Designing a nanobody against HmoB

The target was the bacterial heme-degrading monooxygenase HmoB: MFISINHILVKKGRESDFEKLFRERDRLVEKQLGFVSLDILKPTADSNEYQVLTRWLSKEDFKNWTSSEAFKKSHSRPTDHSIFDGKSFLTLHETIEGAGAS

The starting nanobody, numbered sequentially along its chain, was: QVQLVESGGGSVQAGGSLRLSCAASGSISNVKRYGWFRQAPGKEREGVAALWIDDGDTYYANSVKGRFTVSLDNAKNTVYLQMNSLKPEDTALYYCAAPEPRYYSATSYSYSYYWGQGTQVTVSA

Here is the predicted structure of the unmutated complex.
Amino acid sequence: MFISINHILVKKGRESDFEKLFRERDRLVEKQLGFVSLDILKPTADSNEYQVLTRWLSKEDFKNWTSSEAFKKSHSRPTDHSIFDGKSFLTLHETIEGAGAS
Amino acid sequence: QVQLVESGGGSVQAGGSLRLSCAASGSISNVKRYGWFRQAPGKEREGVAALWIDDGDTYYANSVKGRFTVSLDNAKNTVYLQMNSLKPEDTALYYCAAPEPRYYSATSYSYSYYWGQGTQVTVSA
């Protein structure tokens, strides 16, 4: 399974604004070929880093998403950048082992 | 609960065409879309095409755009994949799939996939 994590730094005191922005997203990634799951991860202590974790059946499915018009559309929305505490960055992973529900 | 049975695979020369079929049965009233996936030897299973039932929207992998067409016969609950201009790189086991939403919370969302057994497509140079 292929995993993408977008690491998003949110300014202290702006957590609700970020969470609202995400709740109101277009939900285009959920419609893509090979999409398995999405989780929005809130830090539990002494961190301002949220993570958007997506799981894909394959790396090729993720590449098809990032090159799609749907990806372009979801990333072209006007956004209040004042809620962020720096640039986001992306990390990519493949599962070596896992235990989980179907 | 959902059963998917693929057919129509076979061998063809490069430049040829094949049409795959997937018959869906069981508890299909909640199925919102069908997808075609493929797996070549030594590679991951990857998405090829999908069709949304309610509005007919279609999605294609970049590697097959313009060559493959997905369609649905609602009366027969059968989804098709028309494959034209086939290349040796299209050689794979082709699977029909029906993703079902699994919703855990407002911030966590996933699909479980129902799969067919697969049908082999072999494209010779």
């Amino acid at each position: 399974m292929f995993i993408s994590i977008n690491h998003i730094l949110v300014k202290k005191g702006r957590e609700s604004d970020f969470e609202k922005l995400f709740r109101e997203r277009d939900r285009l990634v959920e419609k893509q070929l090979g999409f398995v799951s999405l989780d929005i991860l809130k830090p539990t202590a002494d961190s301002n880093e949220y993570q958007v974790l997506t799981r894909w059946l394959s790396k090729e499915d993720f590449k098809n998403w990032t090159s799609s018009e749907a990806f372009k559309k979801s990333h072209s929305r006007p956004t209040d950048h004042s809620i962020f505490d720096g640039k986001s960055f992306l990390t990519l992973h493949e599962t070596i082992e896992g235990a989980g529900a179907s | 609960q959902v059963q998917l049975v693929e057919s129509g695979g076979g061998s063809v020369q490069a430049g040829g065409s094949l049409r795959l079929s997937c018959a869906a049965s069981g508890s299909i009233s909640n199925v919102k879309r069908y997808g075609w996936f493929r797996q070549a030897p030594g590679k991951e299973r990857e998405g090829v095409a999908a069709l949304w039932i309610d509005d007919g929207d279609t999605y294609y992998a970049n590697s097959v755009k313009g060559r493959f067409t997905v369609s649905l016969d609602n009366a027969k609950n059968t989804v098709y994949l028309q494959m034209n201009s086939l290349k040796p790189e299209d050689t794979a086991l082709y699977y029909c799939a029906a993703p079902e939403p699994r919703y855990y919370s407002a911030t966590s969302y996933s699909y479980s996939y129902y799969w067919g057994q697969g049908t082999q497509v072999t494209v010779s140079a």

All structures and binding effects described here were predicted by computation, not measured in the laboratory.

Step 1. Aspartate in place of Tyr111, in the binder's CDR3, was strongly disfavored by the calculation. The tyrosine had rested against target Phe35, with its backbone hydrogen-bonded to that of target Val36. The variant could not be placed reliably, probably because a short, charged side chain is a poor substitute for an aromatic ring there.

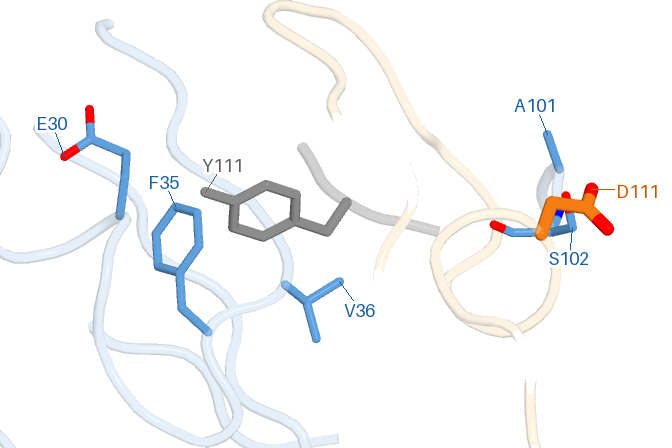
Aspartate in place of Tyr111, laid onto the parent's pose near target Glu30, Phe35 and Val36, with the old side chain gray, the new one orange and target residues blue. Dashes in these pictures mark polar contacts in a single prediction; the discussion ignores those that don't recur across predictions.

Step 2. Threonine in place of Ile28 in CDR1, together with glutamate in place of Tyr103 in CDR3, was predicted to improve binding. Position 28 made no lasting contact before or after, and Glu103, replacing an unengaged tyrosine, sat near the like charge of target Asp39. Binder Tyr113 gained packing against target Phe35 and Val36, but neither change obviously explained the result. Both entered the parent sequence.

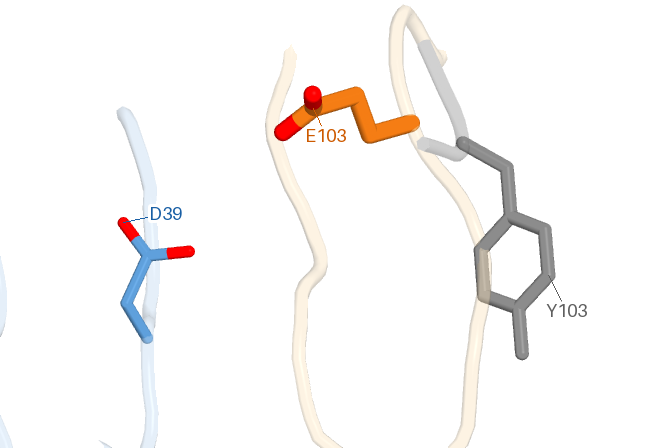
Glutamate in place of Tyr103, with target Asp39.

Step 3. Lysine in place of Tyr111 ranked far lower and gave no dependable complex. Both charges had now fared badly here, suggesting that target Phe35 needed a broad, uncharged partner.

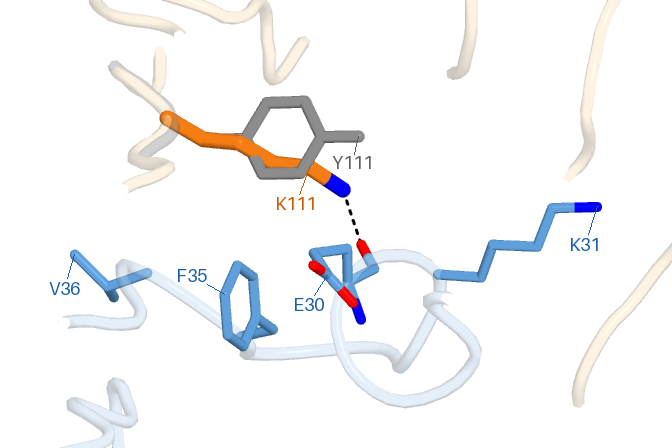
Lysine in place of Tyr111, with target Glu30, Lys31, Phe35 and Val36.

Step 4. Leucine in place of Arg33, in CDR1, was computed to be unfavorable. The arginine had only grazed target Glu30, Lys31 and Gln32, and leucine held no regular contact. Binder Glu44 lost its hydrogen bond to the backbone of target Lys59, although new contacts formed elsewhere. A long polar side chain may have suited this polar patch better.

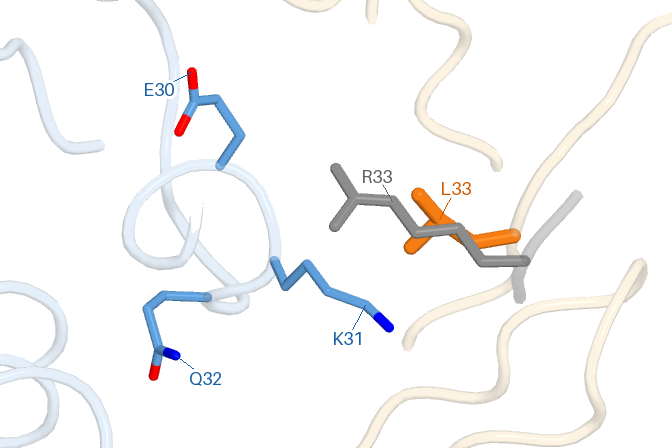
Leucine in place of Arg33, with target Glu30, Lys31 and Gln32.

Step 5. Restoring isoleucine in place of Thr28, with serine in place of Ala106 in CDR3, brought a predicted loss. Position 28 again stayed out of contact, while serine only brushed target Arg23, against which alanine had packed. That loosening was a plausible cause, but the changes were not separated.

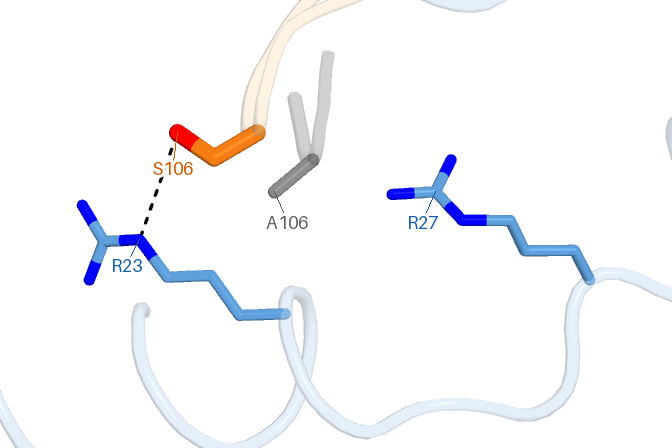
Serine in place of Ala106, with target Arg23 and Arg27.

Step 6. Phenylalanine in place of Tyr59 in CDR2, combined with threonine in place of Tyr113 in CDR3, was predicted to impair binding severely. Tyr59 had lain against target Lys31, Gln32 and Leu33. Tyr113 had covered target Phe35, Val36 and Leu57 and hydrogen-bonded to the Phe35 backbone. No trustworthy pose emerged, and either change could have been responsible.

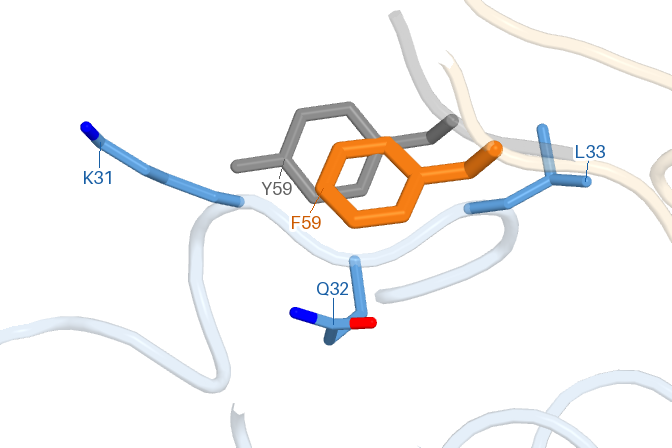
Phenylalanine in place of Tyr59, with target Lys31, Gln32 and Leu33.

Step 7. Tryptophan in place of Tyr59, on its own, ranked much lower. The binder no longer had a well-defined position on the target, perhaps because the larger ring could not fit against the target's Lys31–Leu33 stretch.

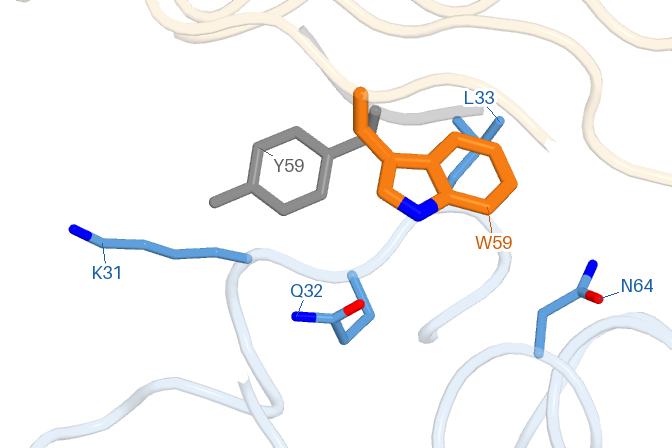
Tryptophan in place of Tyr59, with target Lys31, Gln32, Leu33 and Asn64.

Step 8. Tryptophan in place of Tyr59, now with isoleucine in place of Thr107 in CDR3, was also computed to be highly unfavorable. Thr107 had touched target Ile40 and paired with its backbone. The pose was again uncertain, but tryptophan alone had done as much, so little was learned about isoleucine.

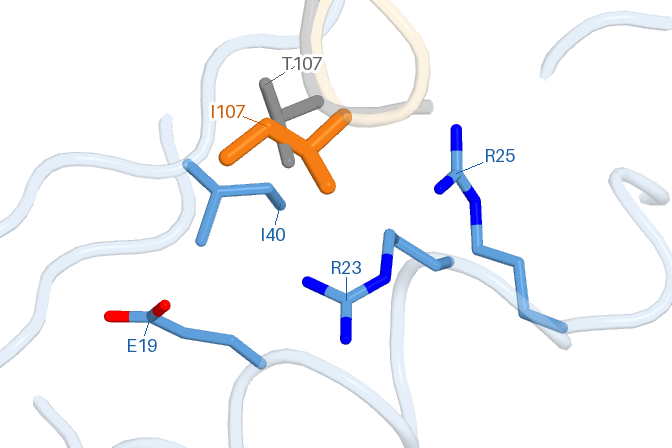
Isoleucine in place of Thr107, with target Glu19, Arg23, Arg25 and Ile40.

Step 9. Glycine in place of Ala106 produced a large predicted loss, with no reliable binding arrangement. It removed the methyl group that had met target Arg23 and may also have made CDR3 too flexible.

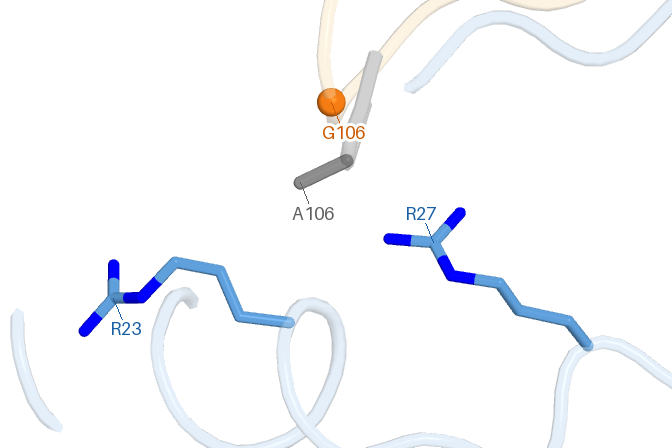
Glycine in place of Ala106, with target Arg23 and Arg27.

Step 10. Glutamine in place of Tyr59 was favored by the calculation. Where the ring had simply packed, the amide hydrogen-bonded to the backbone of target Lys31 and Leu33. Binder Phe37 also reached target Leu33, while binder Tyr113 lost its packing on target Phe35. The exposed backbone apparently suited a slim polar partner, and Gln59 joined the parent sequence.

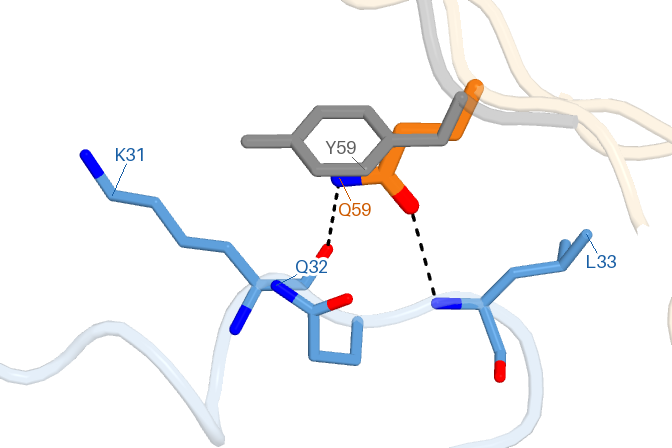
Glutamine in place of Tyr59, with target Lys31, Gln32 and Leu33.

Step 11. Phenylalanine in place of Tyr109, in CDR3, gave a predicted gain. The residue kept its contact with target Glu30 and its backbone pairing with target Leu38, and now also met target Phe35. Nearby, the backbone of binder Ala106 hydrogen-bonded to target Arg25, and binder Thr107 settled against target Arg23. Losing the hydroxyl probably let the ring seat better, and the change was carried forward.

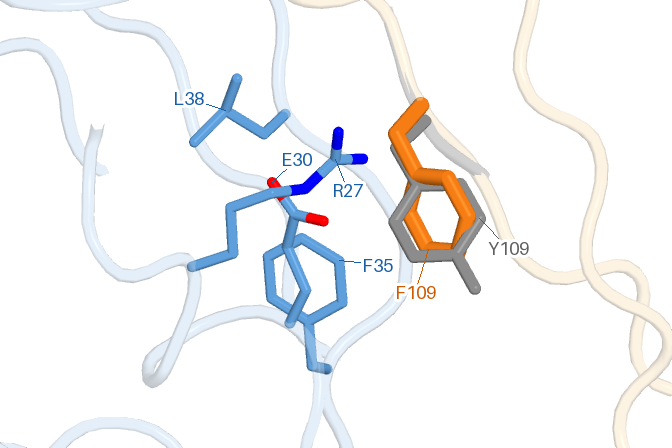
Phenylalanine in place of Tyr109, with target Arg27, Glu30, Phe35 and Leu38.

Step 12. Lysine in place of Thr107 was disfavored by the calculation. It preserved the backbone pairing with target Ile40 and formed a salt bridge to target Glu19, but gave up threonine's packing against target Arg23 and Ile40. The compact fit was apparently worth more than the ion pair.

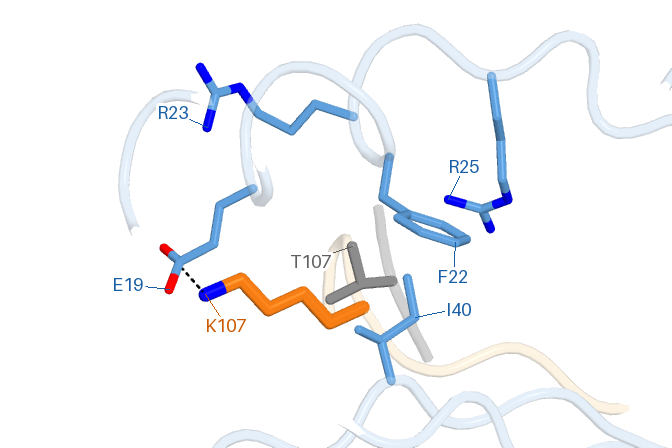
Lysine in place of Thr107, with target Glu19, Phe22, Arg23, Arg25 and Ile40.

Step 13. Aspartate in place of Ser110, in CDR3, ranked far below the parent sequence. It still touched target Ser37, and the only loss was binder Thr107's contact with target Arg23. The contacts hardly explained so large an effect, though partly burying a carboxylate could have been costly.

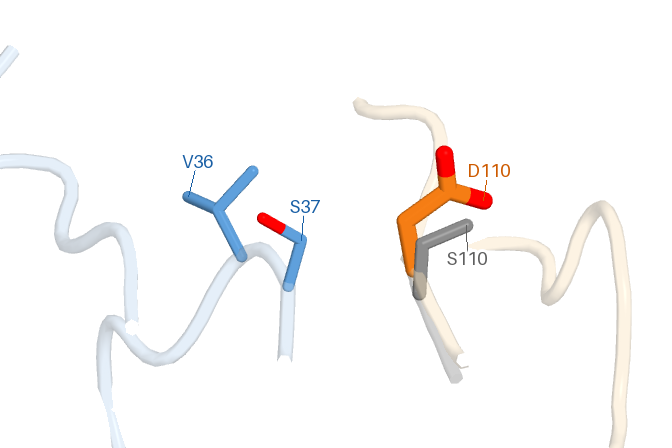
Aspartate in place of Ser110, with target Val36 and Ser37.

Step 14. Tryptophan in place of Tyr111 was computed to be essentially neutral and was not kept. In the current parent sequence, the tyrosine also hydrogen-bonded to the backbone of target Glu30. Tryptophan reproduced that bond, the packing on target Phe35 and the pairing with target Val36, although binder Gln59 and Thr107 lost their contacts with target Leu33 and Arg23, respectively.

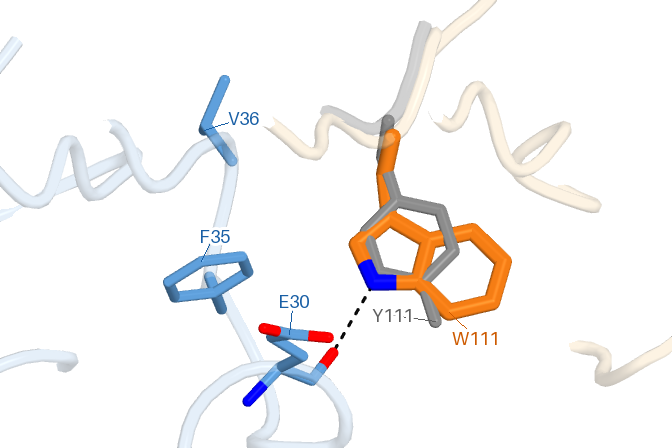
Tryptophan in place of Tyr111, with target Glu30, Phe35 and Val36.

Step 15. Methionine in place of Gln59, with asparagine in place of Tyr113, was predicted to impair binding sharply. Methionine lay against target Gln32 and Leu33 without glutamine's hydrogen bonds. Asparagine lost all of tyrosine's hold on target Phe35, Val36 and Leu57. Each change removed interactions, so the loss could not be assigned to either alone.

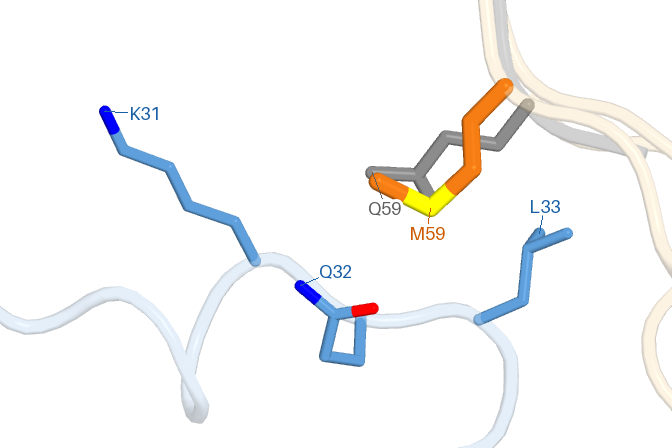
Methionine in place of Gln59, with target Lys31, Gln32 and Leu33.

Step 16. Isoleucine in place of Phe109 ranked lower. It kept the ring's partners and added packing against target Leu38, but the surrounding contacts shifted. Among the losses was a salt bridge that binder Glu103 made with target Arg27 in the parent sequence. A branched side chain may have seated CDR3 less well than a flat ring.

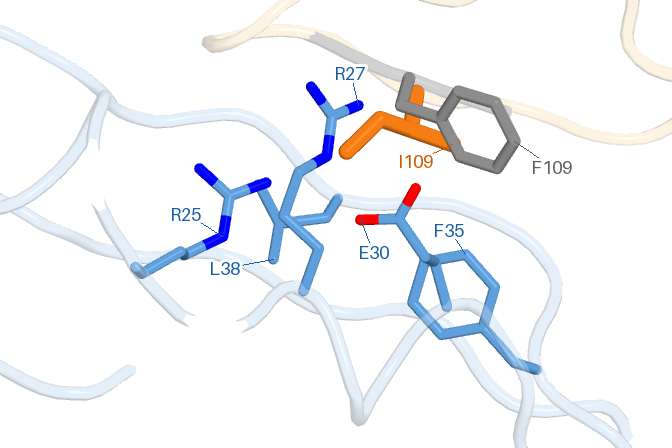
Isoleucine in place of Phe109, with target Arg25, Arg27, Glu30, Phe35 and Leu38.

Step 17. Glutamate in place of Ser108 in CDR3, with phenylalanine in place of Tyr111, caused a large predicted loss. Serine's hydrogen bond to target Asp39 gave way to a close approach of negative charges, and phenylalanine lacked tyrosine's bond to the backbone of target Glu30. Both could have contributed.

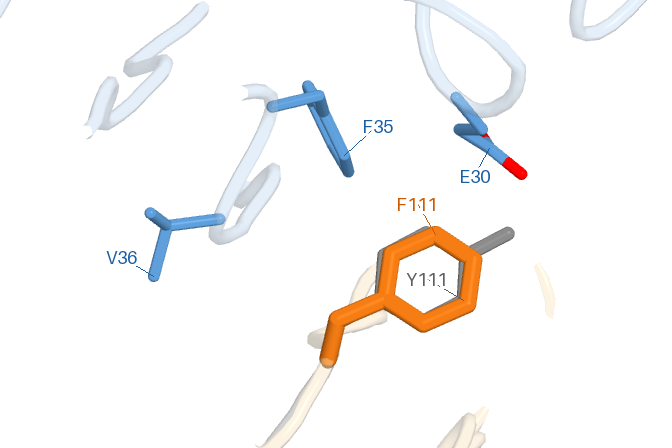
Phenylalanine in place of Tyr111, with target Glu30, Phe35 and Val36.

Step 18. Phenylalanine in place of Tyr111, by itself, was computed to be unfavorable. It retained the contacts with target Phe35 and Val36 but lost the bond to target Glu30, which both tyrosine and tryptophan could donate. The loss was smaller than in step 17, suggesting that Glu108 had added its own penalty.

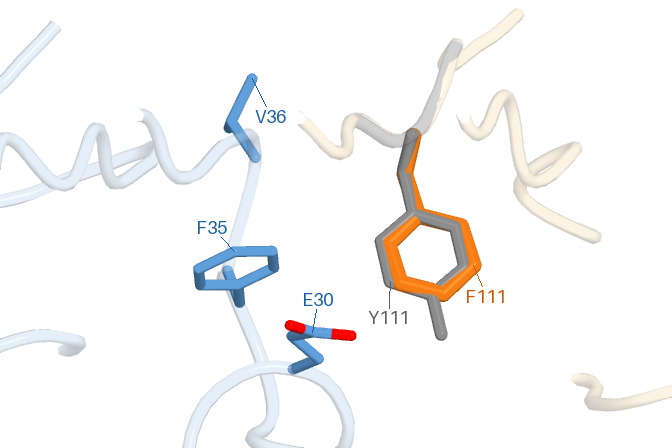
Phenylalanine in place of Tyr111 as a single change, with target Glu30, Phe35 and Val36.

The best design, from step 11, carried Thr28, Gln59, Glu103 and Phe109. It ranked far higher than the starting nanobody and had a confidently predicted interface.

Its sequence was: QVQLVESGGGSVQAGGSLRLSCAASGSTSNVKRYGWFRQAPGKEREGVAALWIDDGDTQYANSVKGRFTVSLDNAKNTVYLQMNSLKPEDTALYYCAAPEPREYSATSFSYSYYWGQGTQVTVSA

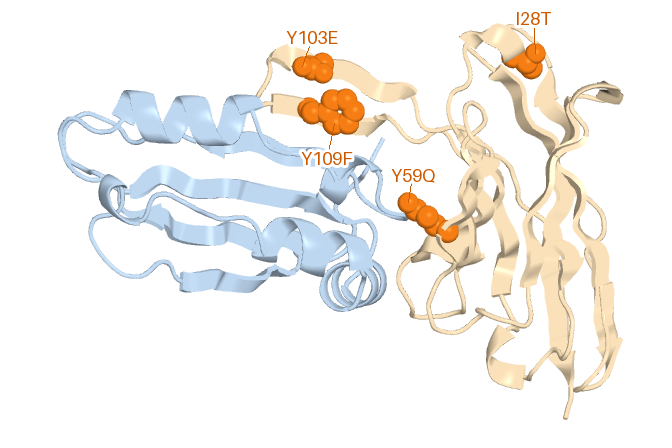
The final complex, with the target pale blue, the binder pale orange and side chains that differ from the start as orange spheres.

Overall, the predictions favored a binder whose CDR3 paired backbone to backbone with the target's Val36–Ile40 strand through positions 107, 109 and 111. Binder position 111 needed an aromatic ring with a hydrogen-bond donor, and 109 did best with phenylalanine. Small residues suited the positions around them: alanine at 106, threonine at 107 and serine at 108 and 110. In CDR2, glutamine at 59 best matched the target's exposed Lys31–Leu33 backbone. Binder Tyr113, Phe37 and Trp115 covered target Leu57, and binder Glu103 paired with target Arg27, though none was varied alone.

The calculations argued against charged residues at binder position 111, aspartate at 110, lysine at 107, glycine at 106, tryptophan at 59 and leucine at 33. Less directly, they also argued against an acid facing target Asp39 from position 108 and against shrinking Tyr113.